# Reading a nanobody interface with acylphosphatase

The target is an acylphosphatase from Lentisphaerota: MSDIARCVRVHGRVTGVGFRYATLRQAGPYGTLKGYVRNVDSFTVECLLQGETGEVQAMVAWLRQGPPSARVTDFQVAEMPLDPELPTFQMTF

The starting binder is a nanobody: QVQLVESGGGLVQAGGSLRLSCTASGRTDGITIMAWFRQAPGKEREFLATVVWRNGRAYYMDSVKGRFTISRDKGKNTVYLQMDSLKPEDTAVYYCTALRRVPRPTYYWGQGTQVTVSS

The two are predicted to dock like this:
Amino acid sequence: MSDIARCVRVHGRVTGVGFRYATLRQAGPYGTLKGYVRNVDSFTVECLLQGETGEVQAMVAWLRQGPPSARVTDFQVAEMPLDPELPTFQMTF
Amino acid sequence: QVQLVESGGGLVQAGGSLRLSCTASGRTDGITIMAWFRQAPGKEREFLATVVWRNGRAYYMDSVKGRFTISRDKGKNTVYLQMDSLKPEDTAVYYCTALRRVPRPTYYWGQGTQVTVSS
Repeated sequence: MSDIARCVRVHGRVTGVGFRYATLRQAGPYGTLKGYVRNVDSFTVECLLQGETGEVQAMVAWLRQGPPSARVTDFQVAEMPLDPELPTFQMTF
Repeated sequence: QVQLVESGGGLVQAGGSLRLSCTASGRTDGITIMAWFRQAPGKEREFLATVVWRNGRAYYMDSVKGRFTISRDKGKNTVYLQMDSLKPEDTAVYYCTALRRVPRPTYYWGQGTQVTVSS
């Protein structure tokens, strides 16, 4: 299956609620994921996902809601170029 | 901070070739990849190919593999897309993008160049 890359931005009560750590935990079982999750500002989390199509799509679907402690009010997904030099999925700043 | 300008588009007959260029200016230090996308009327933007800036390695989507070649010239801050064996379905606006990873990952986009392939 081909790799894909997606940049997800979630807006709302999404910082200070464990969103980034929950995203890391959700990504843990997947073997191919590369990219990052980070706070953009007080109300926005950005998640760059690259990897096997099914793994990326599952993560995008999960990010629509996030952990129970979050309230997502806006959700954006963009196709991104493949970046062969992306590290394994991690939290960044 | 980074401006990208595409050029080289135009009208070409099916089976023909075109070479697109995209030149980056401004704060170009820290660019790690450049890539090409296209968007046909009424369709979503489609990723085509990426080139790693430091070493020139390239990756292609299956739709263009074998027909399109991405390359770069670091001295000119320019990425190229050589398009061979063109088909009418390649008709689209072609966009370049660049990823600058410092201080944090930011993608910059050009305004696009039209490619029209007639049968």

The site combines strand residues of the target (Cys7, Arg9, Tyr36, Arg38, Val40, Glu46, Leu48 and Glu79) with its loop from Met80 to Leu86. Both chains are numbered sequentially, with no antibody numbering scheme. All structures and binding effects here are computed, not measured, and may be mistaken.

Each variant makes a swap in the incumbent, the best design so far, and is compared with it.

## 1. R104D

The binder's Arg104, in CDR3, lies against the target's Arg38, positive beside positive. After R104D, how well does this nanobody bind?

Result: Probably about as well as before, so the incumbent stays. Asp104 forms a salt bridge with Arg38, and the binder's Arg45 gains one with Glu79. Exposed charge pairs may earn little, since water already solvates both partners.

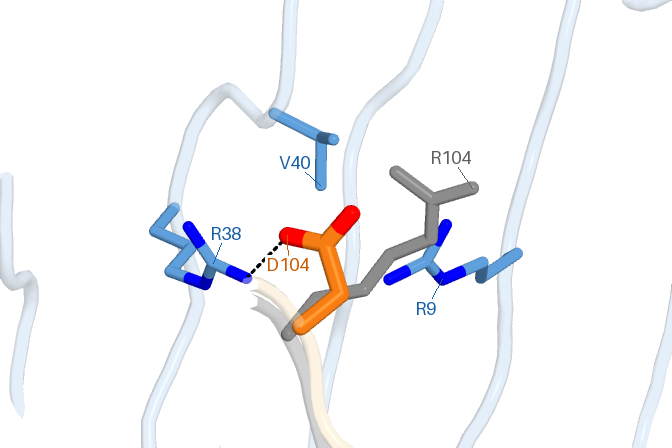
R104D near target Arg9, Arg38 and Val40, with the old binder overlaid on the new pose, the old side chain gray, the new one orange and target residues blue. These views use one predicted model apiece and draw its polar contacts as dashes; only those that persist from model to model count as bonds in the text.

## 2. T50F

In CDR2, Thr50 hydrogen-bonds to the backbone of the target's Leu82 and touches Leu82 and Pro84. Is the T50F variant worse at binding than the incumbent?

Result: Yes, it is predicted to be worse, and is dropped. The variant cannot be placed reliably on the target. Phenylalanine lacks the hydroxyl and probably crowds a spot suited to a small residue.

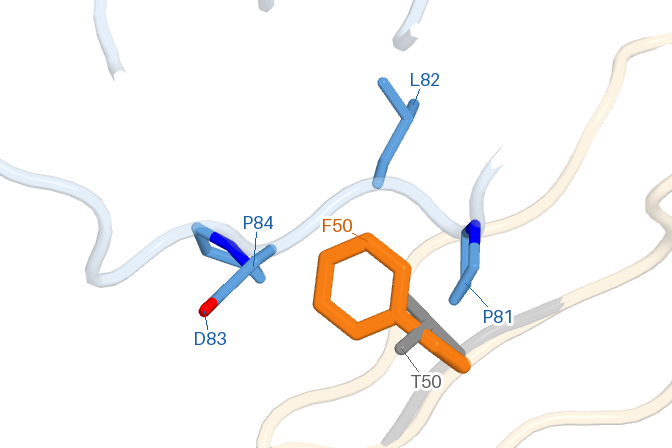
T50F overlaid on the earlier pose, beside target residues Pro81 to Pro84.

## 3. P105E

Pro105, in CDR3, only grazes the target's Tyr36. After P105E, does binding go down?

Result: No, the prediction stays level, and proline remains. Glu105 rests against Tyr36, but a charged side chain apparently gains little from that contact.

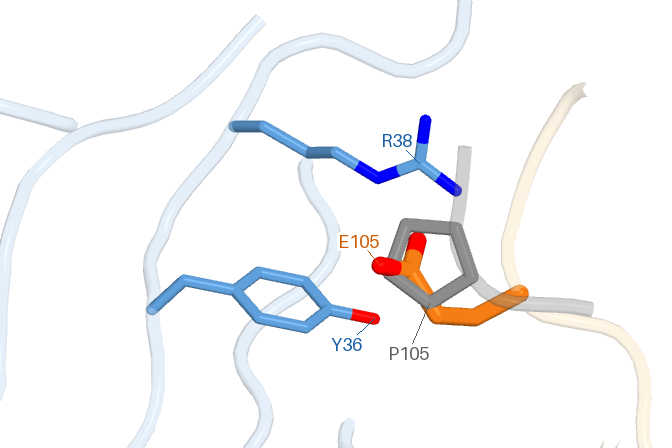
P105E with target Tyr36 and Arg38.

## 4. R101K

CDR3's Arg101 makes a salt bridge with the target's Asp83. Does R101K weaken the interaction?

Result: No, the modelled interaction tightens, and this variant becomes the incumbent. Lys101 keeps the same bridge, so the contacts do not explain the gain.

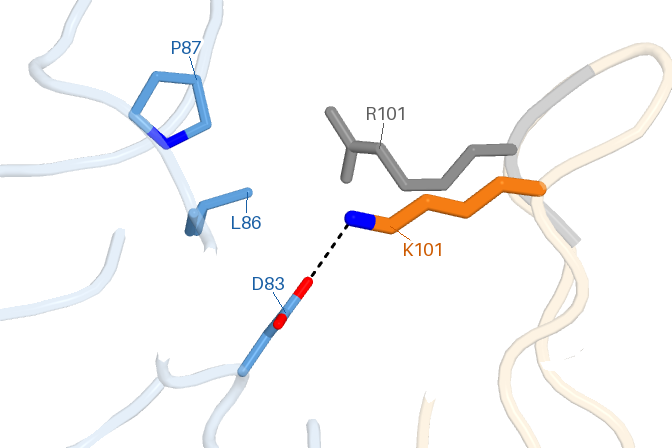
R101K with target Asp83, Leu86 and Pro87.

## 5. R54K

Arg54, in CDR2, pairs with the target's Glu85. How well does the nanobody bind after R54K?

Result: Probably about as well as before, and arginine is retained. Lys54 finds no lasting partner on the target, which suggests that the original salt bridge contributes little.

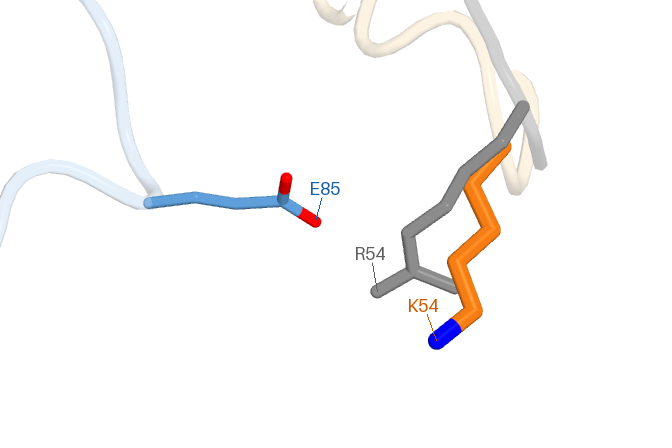
R54K with target Glu85.

## 6. I33V

CDR1's Ile33 sits against the target's Pro81 and Asp83. Is the I33V variant a poorer binder than the incumbent?

Result: Yes, it is expected to be poorer, so Ile33 stays. No dependable binding pose emerges. Valine is just one carbon smaller, so isoleucine's full nonpolar reach may be needed to seat the target loop.

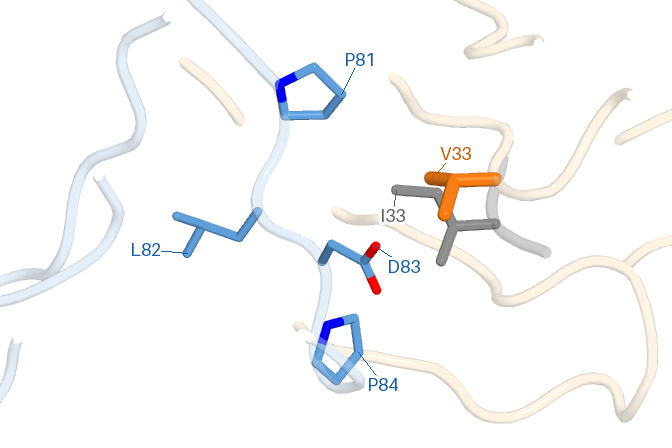
I33V with target residues Pro81 to Pro84.

## 7. P105I

In the incumbent, Pro105 has no consistent contact with the target. Does binding fall after P105I?

Result: No, predicted binding rises sharply, giving a new incumbent. The pose shifts, and Ile105 nestles among the target's Cys7, Glu46, Leu48 and Met80, while its backbone hydrogen-bonds to Arg9 and Glu46. Elsewhere, the binder's Arg45 pairs with Glu79, Asn55 hydrogen-bonds to Glu85, and Arg104 leaves Arg38.

Isoleucine probably fills a largely nonpolar patch that neither proline nor glutamate exploits. Replacing proline also frees a backbone NH for hydrogen bonding.

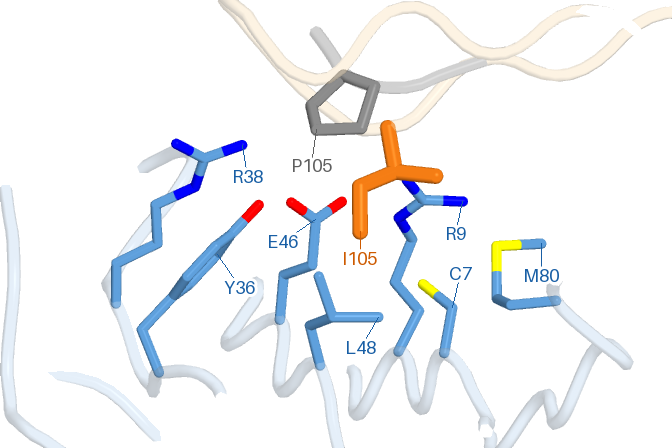
P105I among target Cys7, Arg9, Tyr36, Arg38, Glu46, Leu48 and Met80, with the old binder overlaid on the new pose.

## 8. R104Y

The binder's Arg104 now touches the target's Val40 and pairs with Asp41, but lies near the positive Arg9. Does R104Y loosen the interaction?

Result: No, the computed interaction is essentially unaffected, and the incumbent stands. Tyr104 keeps the Val40 contact. Losing an attraction and a repulsion together may roughly cancel out.

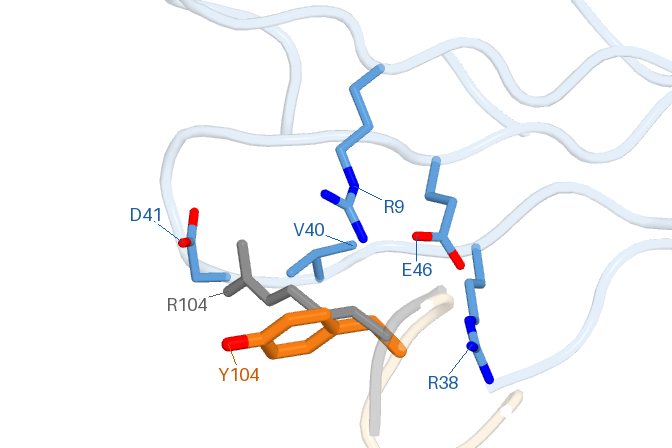
R104Y with target Arg9, Arg38, Val40, Asp41 and Glu46.

## 9. I105Y

Ile105 contacts the target's Cys7, Glu46, Leu48 and Met80, with backbone bonds to Arg9 and Glu46. After I105Y, how well does the nanobody bind?

Result: Probably far less well, so isoleucine stays. Tyr105 lies against Tyr36, Leu48 and Leu86, and the backbone bonds disappear, as do several CDR2 contacts. The ring seems too bulky to sit where isoleucine does.

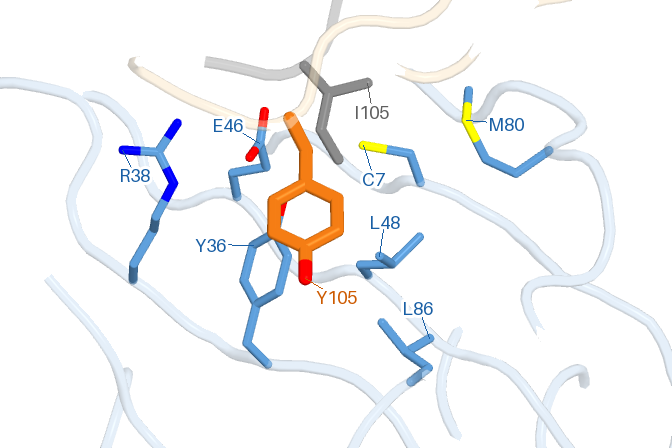
I105Y with target Cys7, Tyr36, Arg38, Glu46, Leu48, Met80 and Leu86.

## 10. Y107L

CDR3's Tyr107 leans on the target's Ala78 and Met80. Does the Y107L variant bind worse than the incumbent?

Result: No, it is predicted to bind better, and it takes over. Leu107 touches Met80 and Pro81. The binder's Pro103 gains a backbone hydrogen bond to Arg38, and Trp109 meets Glu79. A smaller aliphatic side chain may fit this nonpolar stretch better and let its neighbours settle closer.

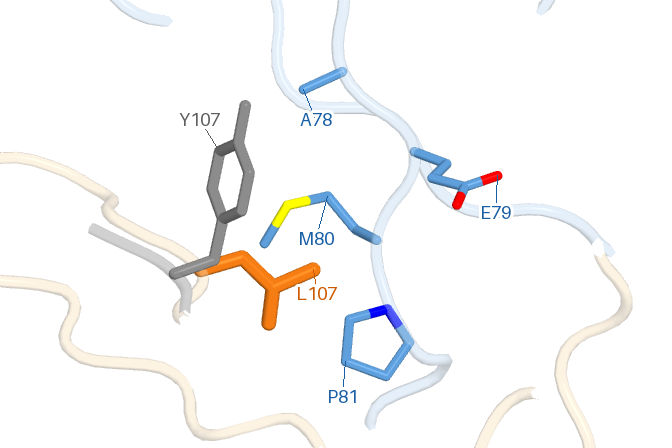
Y107L with target residues Ala78 to Pro81.

## 11. I33D

The binder's Ile33 now rests against the target's Asp83. Does binding decline after I33D?

Result: Yes, it drops steeply in the prediction, and the swap is discarded. The complex has no trustworthy pose. Aspartate, like valine, gives up nonpolar bulk, and it probably also repels Asp83.

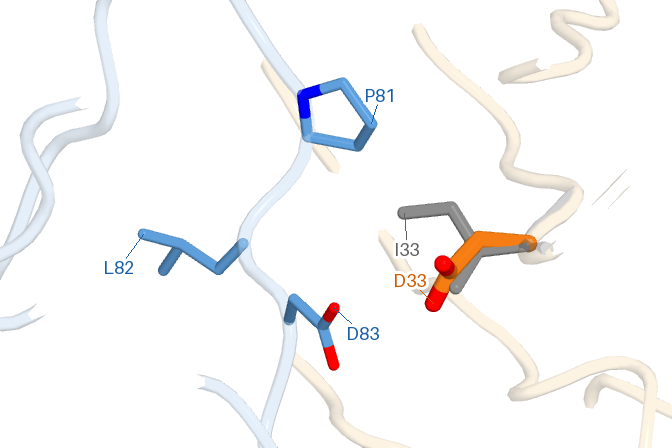
I33D overlaid on the earlier pose, beside target Pro81, Leu82 and Asp83.

## 12. R104N

In this incumbent, Arg104 lies against the target's Arg9 despite their matching charges. Does R104N weaken the interaction?

Result: Yes, the modelled interaction weakens greatly, so arginine stays. Asn104 merely brushes the target's Thr92, and the binder's Lys101 loses a backbone hydrogen bond to Arg38. CDR3 may have rearranged, but the contacts do not show why asparagine costs so much when aspartate and tyrosine, in earlier designs, did not.

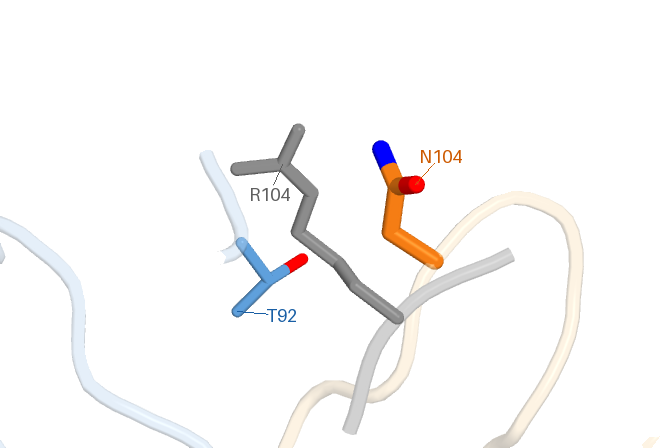
R104N near target Thr92, with the old binder overlaid on the new pose.

## 13. Y59R

Tyr59, in CDR2, covers the target's Leu82 and Pro84. How well does the binder hold on after Y59R?

Result: Probably about as well as before, and the incumbent is unchanged. Arg59 keeps both contacts and adds a salt bridge to the target's Asp3. Its long stem can apparently stand in for the ring, while the new charge pair brings no net benefit.

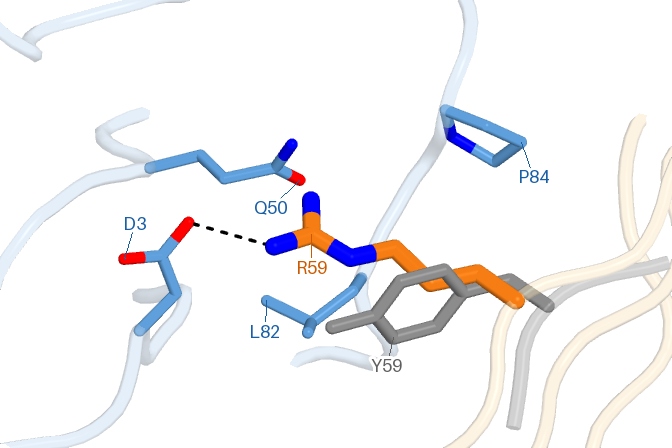
Y59R with target Asp3, Gln50, Leu82 and Pro84.

## 14. R54Q

The binder's Arg54 still bridges to the target's Glu85. Is the uncharged R54Q variant worse at binding than the incumbent?

Result: No, the two are predicted to be comparable, and Arg54 stays. Like lysine, glutamine makes no persistent target contact. The bridge looks dispensable, perhaps because other CDR2 residues also meet Glu85.

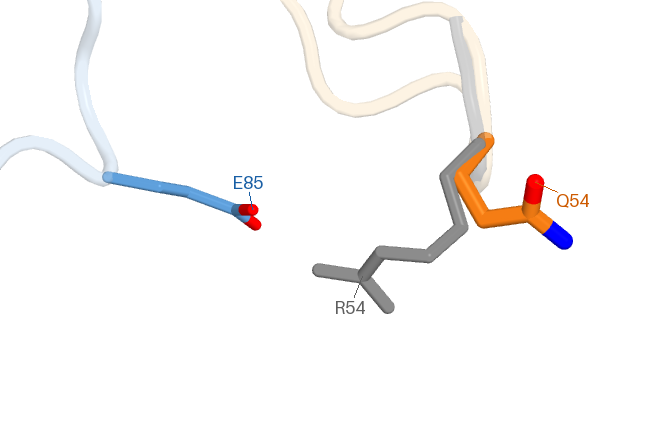
R54Q with target Glu85.

## 15. R104S

CDR3's Arg104 remains pressed against the target's Arg9. After R104S, does binding go down?

Result: No, computed binding holds level, and the swap is not adopted. Ser104 touches Val40 instead. Since a small polar residue can serve here, lost size alone is unlikely to explain the asparagine result.

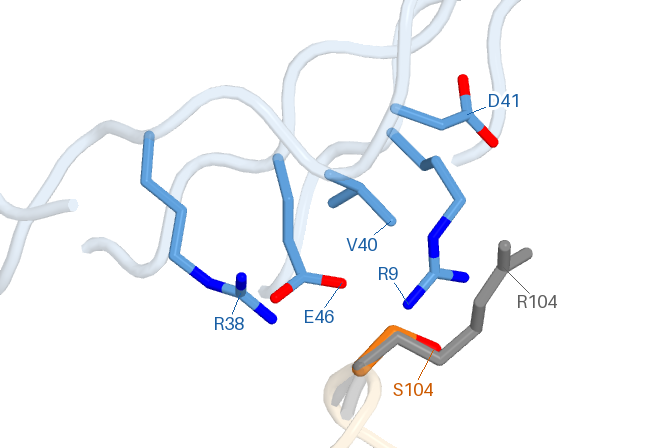
R104S with target Arg9, Arg38, Val40, Asp41 and Glu46.

## 16. R104I

R104I puts a branched nonpolar residue in place of the same arginine beside the target's Arg9. Does it weaken the interaction?

Result: No, the predicted interaction is much the same, so the incumbent holds. Ile104 touches Arg9 and Val40, while Lys101 loses its backbone bond to Arg38. The asparagine variant loses that bond too, so this loss probably does not account for its large drop.

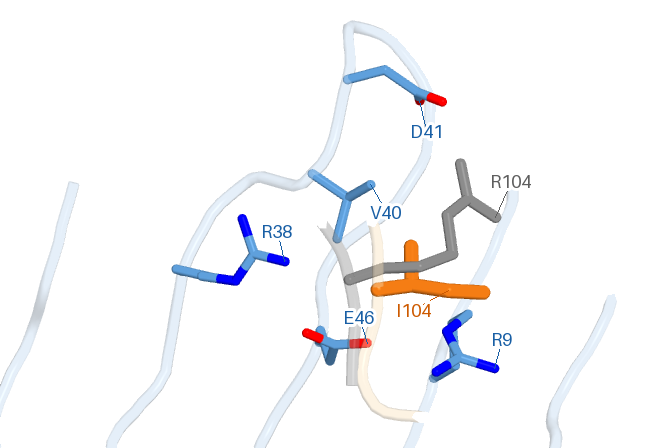
R104I with target Arg9, Arg38, Val40, Asp41 and Glu46.

## 17. I105H

The binder's Ile105 is now surrounded by the target's Cys7, Tyr36, Glu46, Leu48 and Met80, and backbone-bonded to Arg9 and Glu46. After I105H, how well does the nanobody bind?

Result: Probably far less well, and isoleucine is kept. His105 hydrogen-bonds to Tyr36 and retains Leu48 and the Arg9 bond, but loses Cys7, Glu46 and Met80. As with tyrosine, a flat ring with polar atoms seems a poor match for this patch.

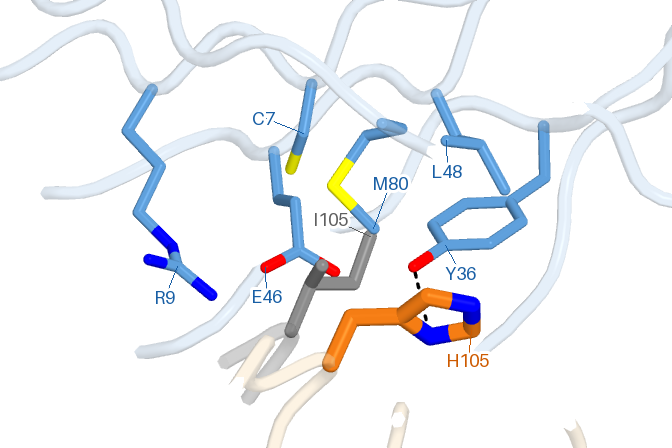
I105H with target Cys7, Arg9, Tyr36, Glu46, Leu48 and Met80.

## 18. T50Q

CDR2's Thr50 holds its hydrogen bond to the backbone of the target's Leu82. Is the T50Q variant worse at binding than the incumbent?

Result: Yes, it is predicted to be far worse, and is set aside. Its placement on the target is uncertain. Glutamine can donate hydrogen bonds but is probably too long to make this one. Together with phenylalanine, it points to a need for a short side chain.

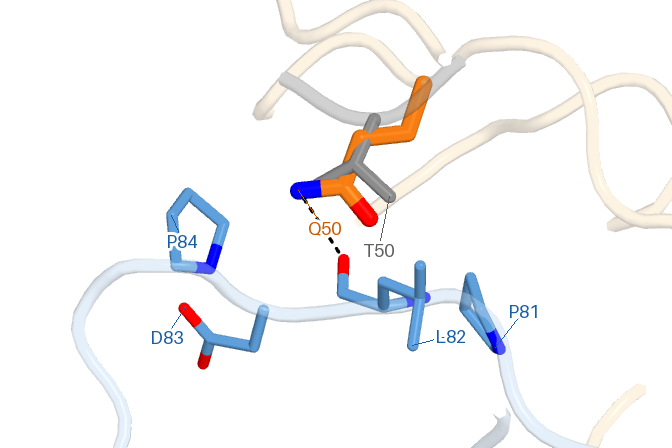
T50Q with target residues Pro81 to Pro84.

## What this target wants

The best design is R101K/P105I/Y107L: QVQLVESGGGLVQAGGSLRLSCTASGRTDGITIMAWFRQAPGKEREFLATVVWRNGRAYYMDSVKGRFTISRDKGKNTVYLQMDSLKPEDTAVYYCTALRKVPRITLYWGQGTQVTVSS

It is predicted to bind far better than the starting nanobody, and its modelled interface is a confident one.

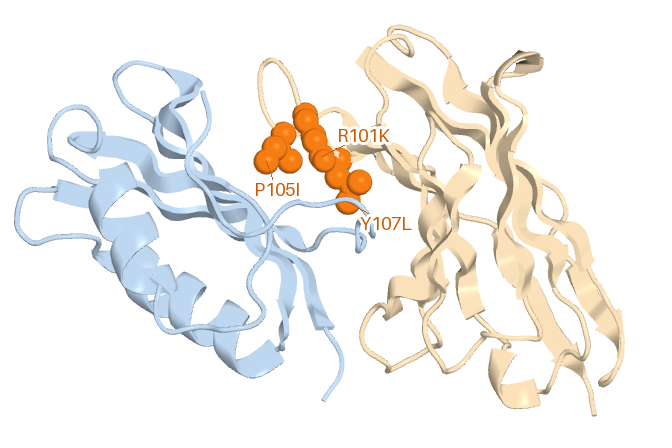
The whole final complex, with the target pale blue, the binder pale orange and the side chains that differ from the start as orange spheres.

The predictions favor a binder that grips two neighbouring surfaces. On the target's strands, they favor isoleucine at binder position 105, set among Cys7, Tyr36, Glu46, Leu48 and Met80 with its backbone bonded to Arg9 and Glu46. Tyrosine and histidine do far worse there, and glutamate does no better than proline.

Along the target's loop, they favor leucine over tyrosine at 107 against Met80 and Pro81, and lysine over arginine at 101 opposite Asp83. Position 33 wants isoleucine's nonpolar bulk, and position 50 a small hydrogen-bond donor, threonine, facing the Leu82 backbone. The binder's Ala35, Phe37 and Phe47 also cradle Pro81, though no swap tests them.

Positions 54, 59 and 104 are more forgiving, apart from asparagine at 104, and adding or removing salt bridges there changes little. The predictions argue most clearly against rings at 105, a smaller or acidic residue at 33, and a longer side chain at 50.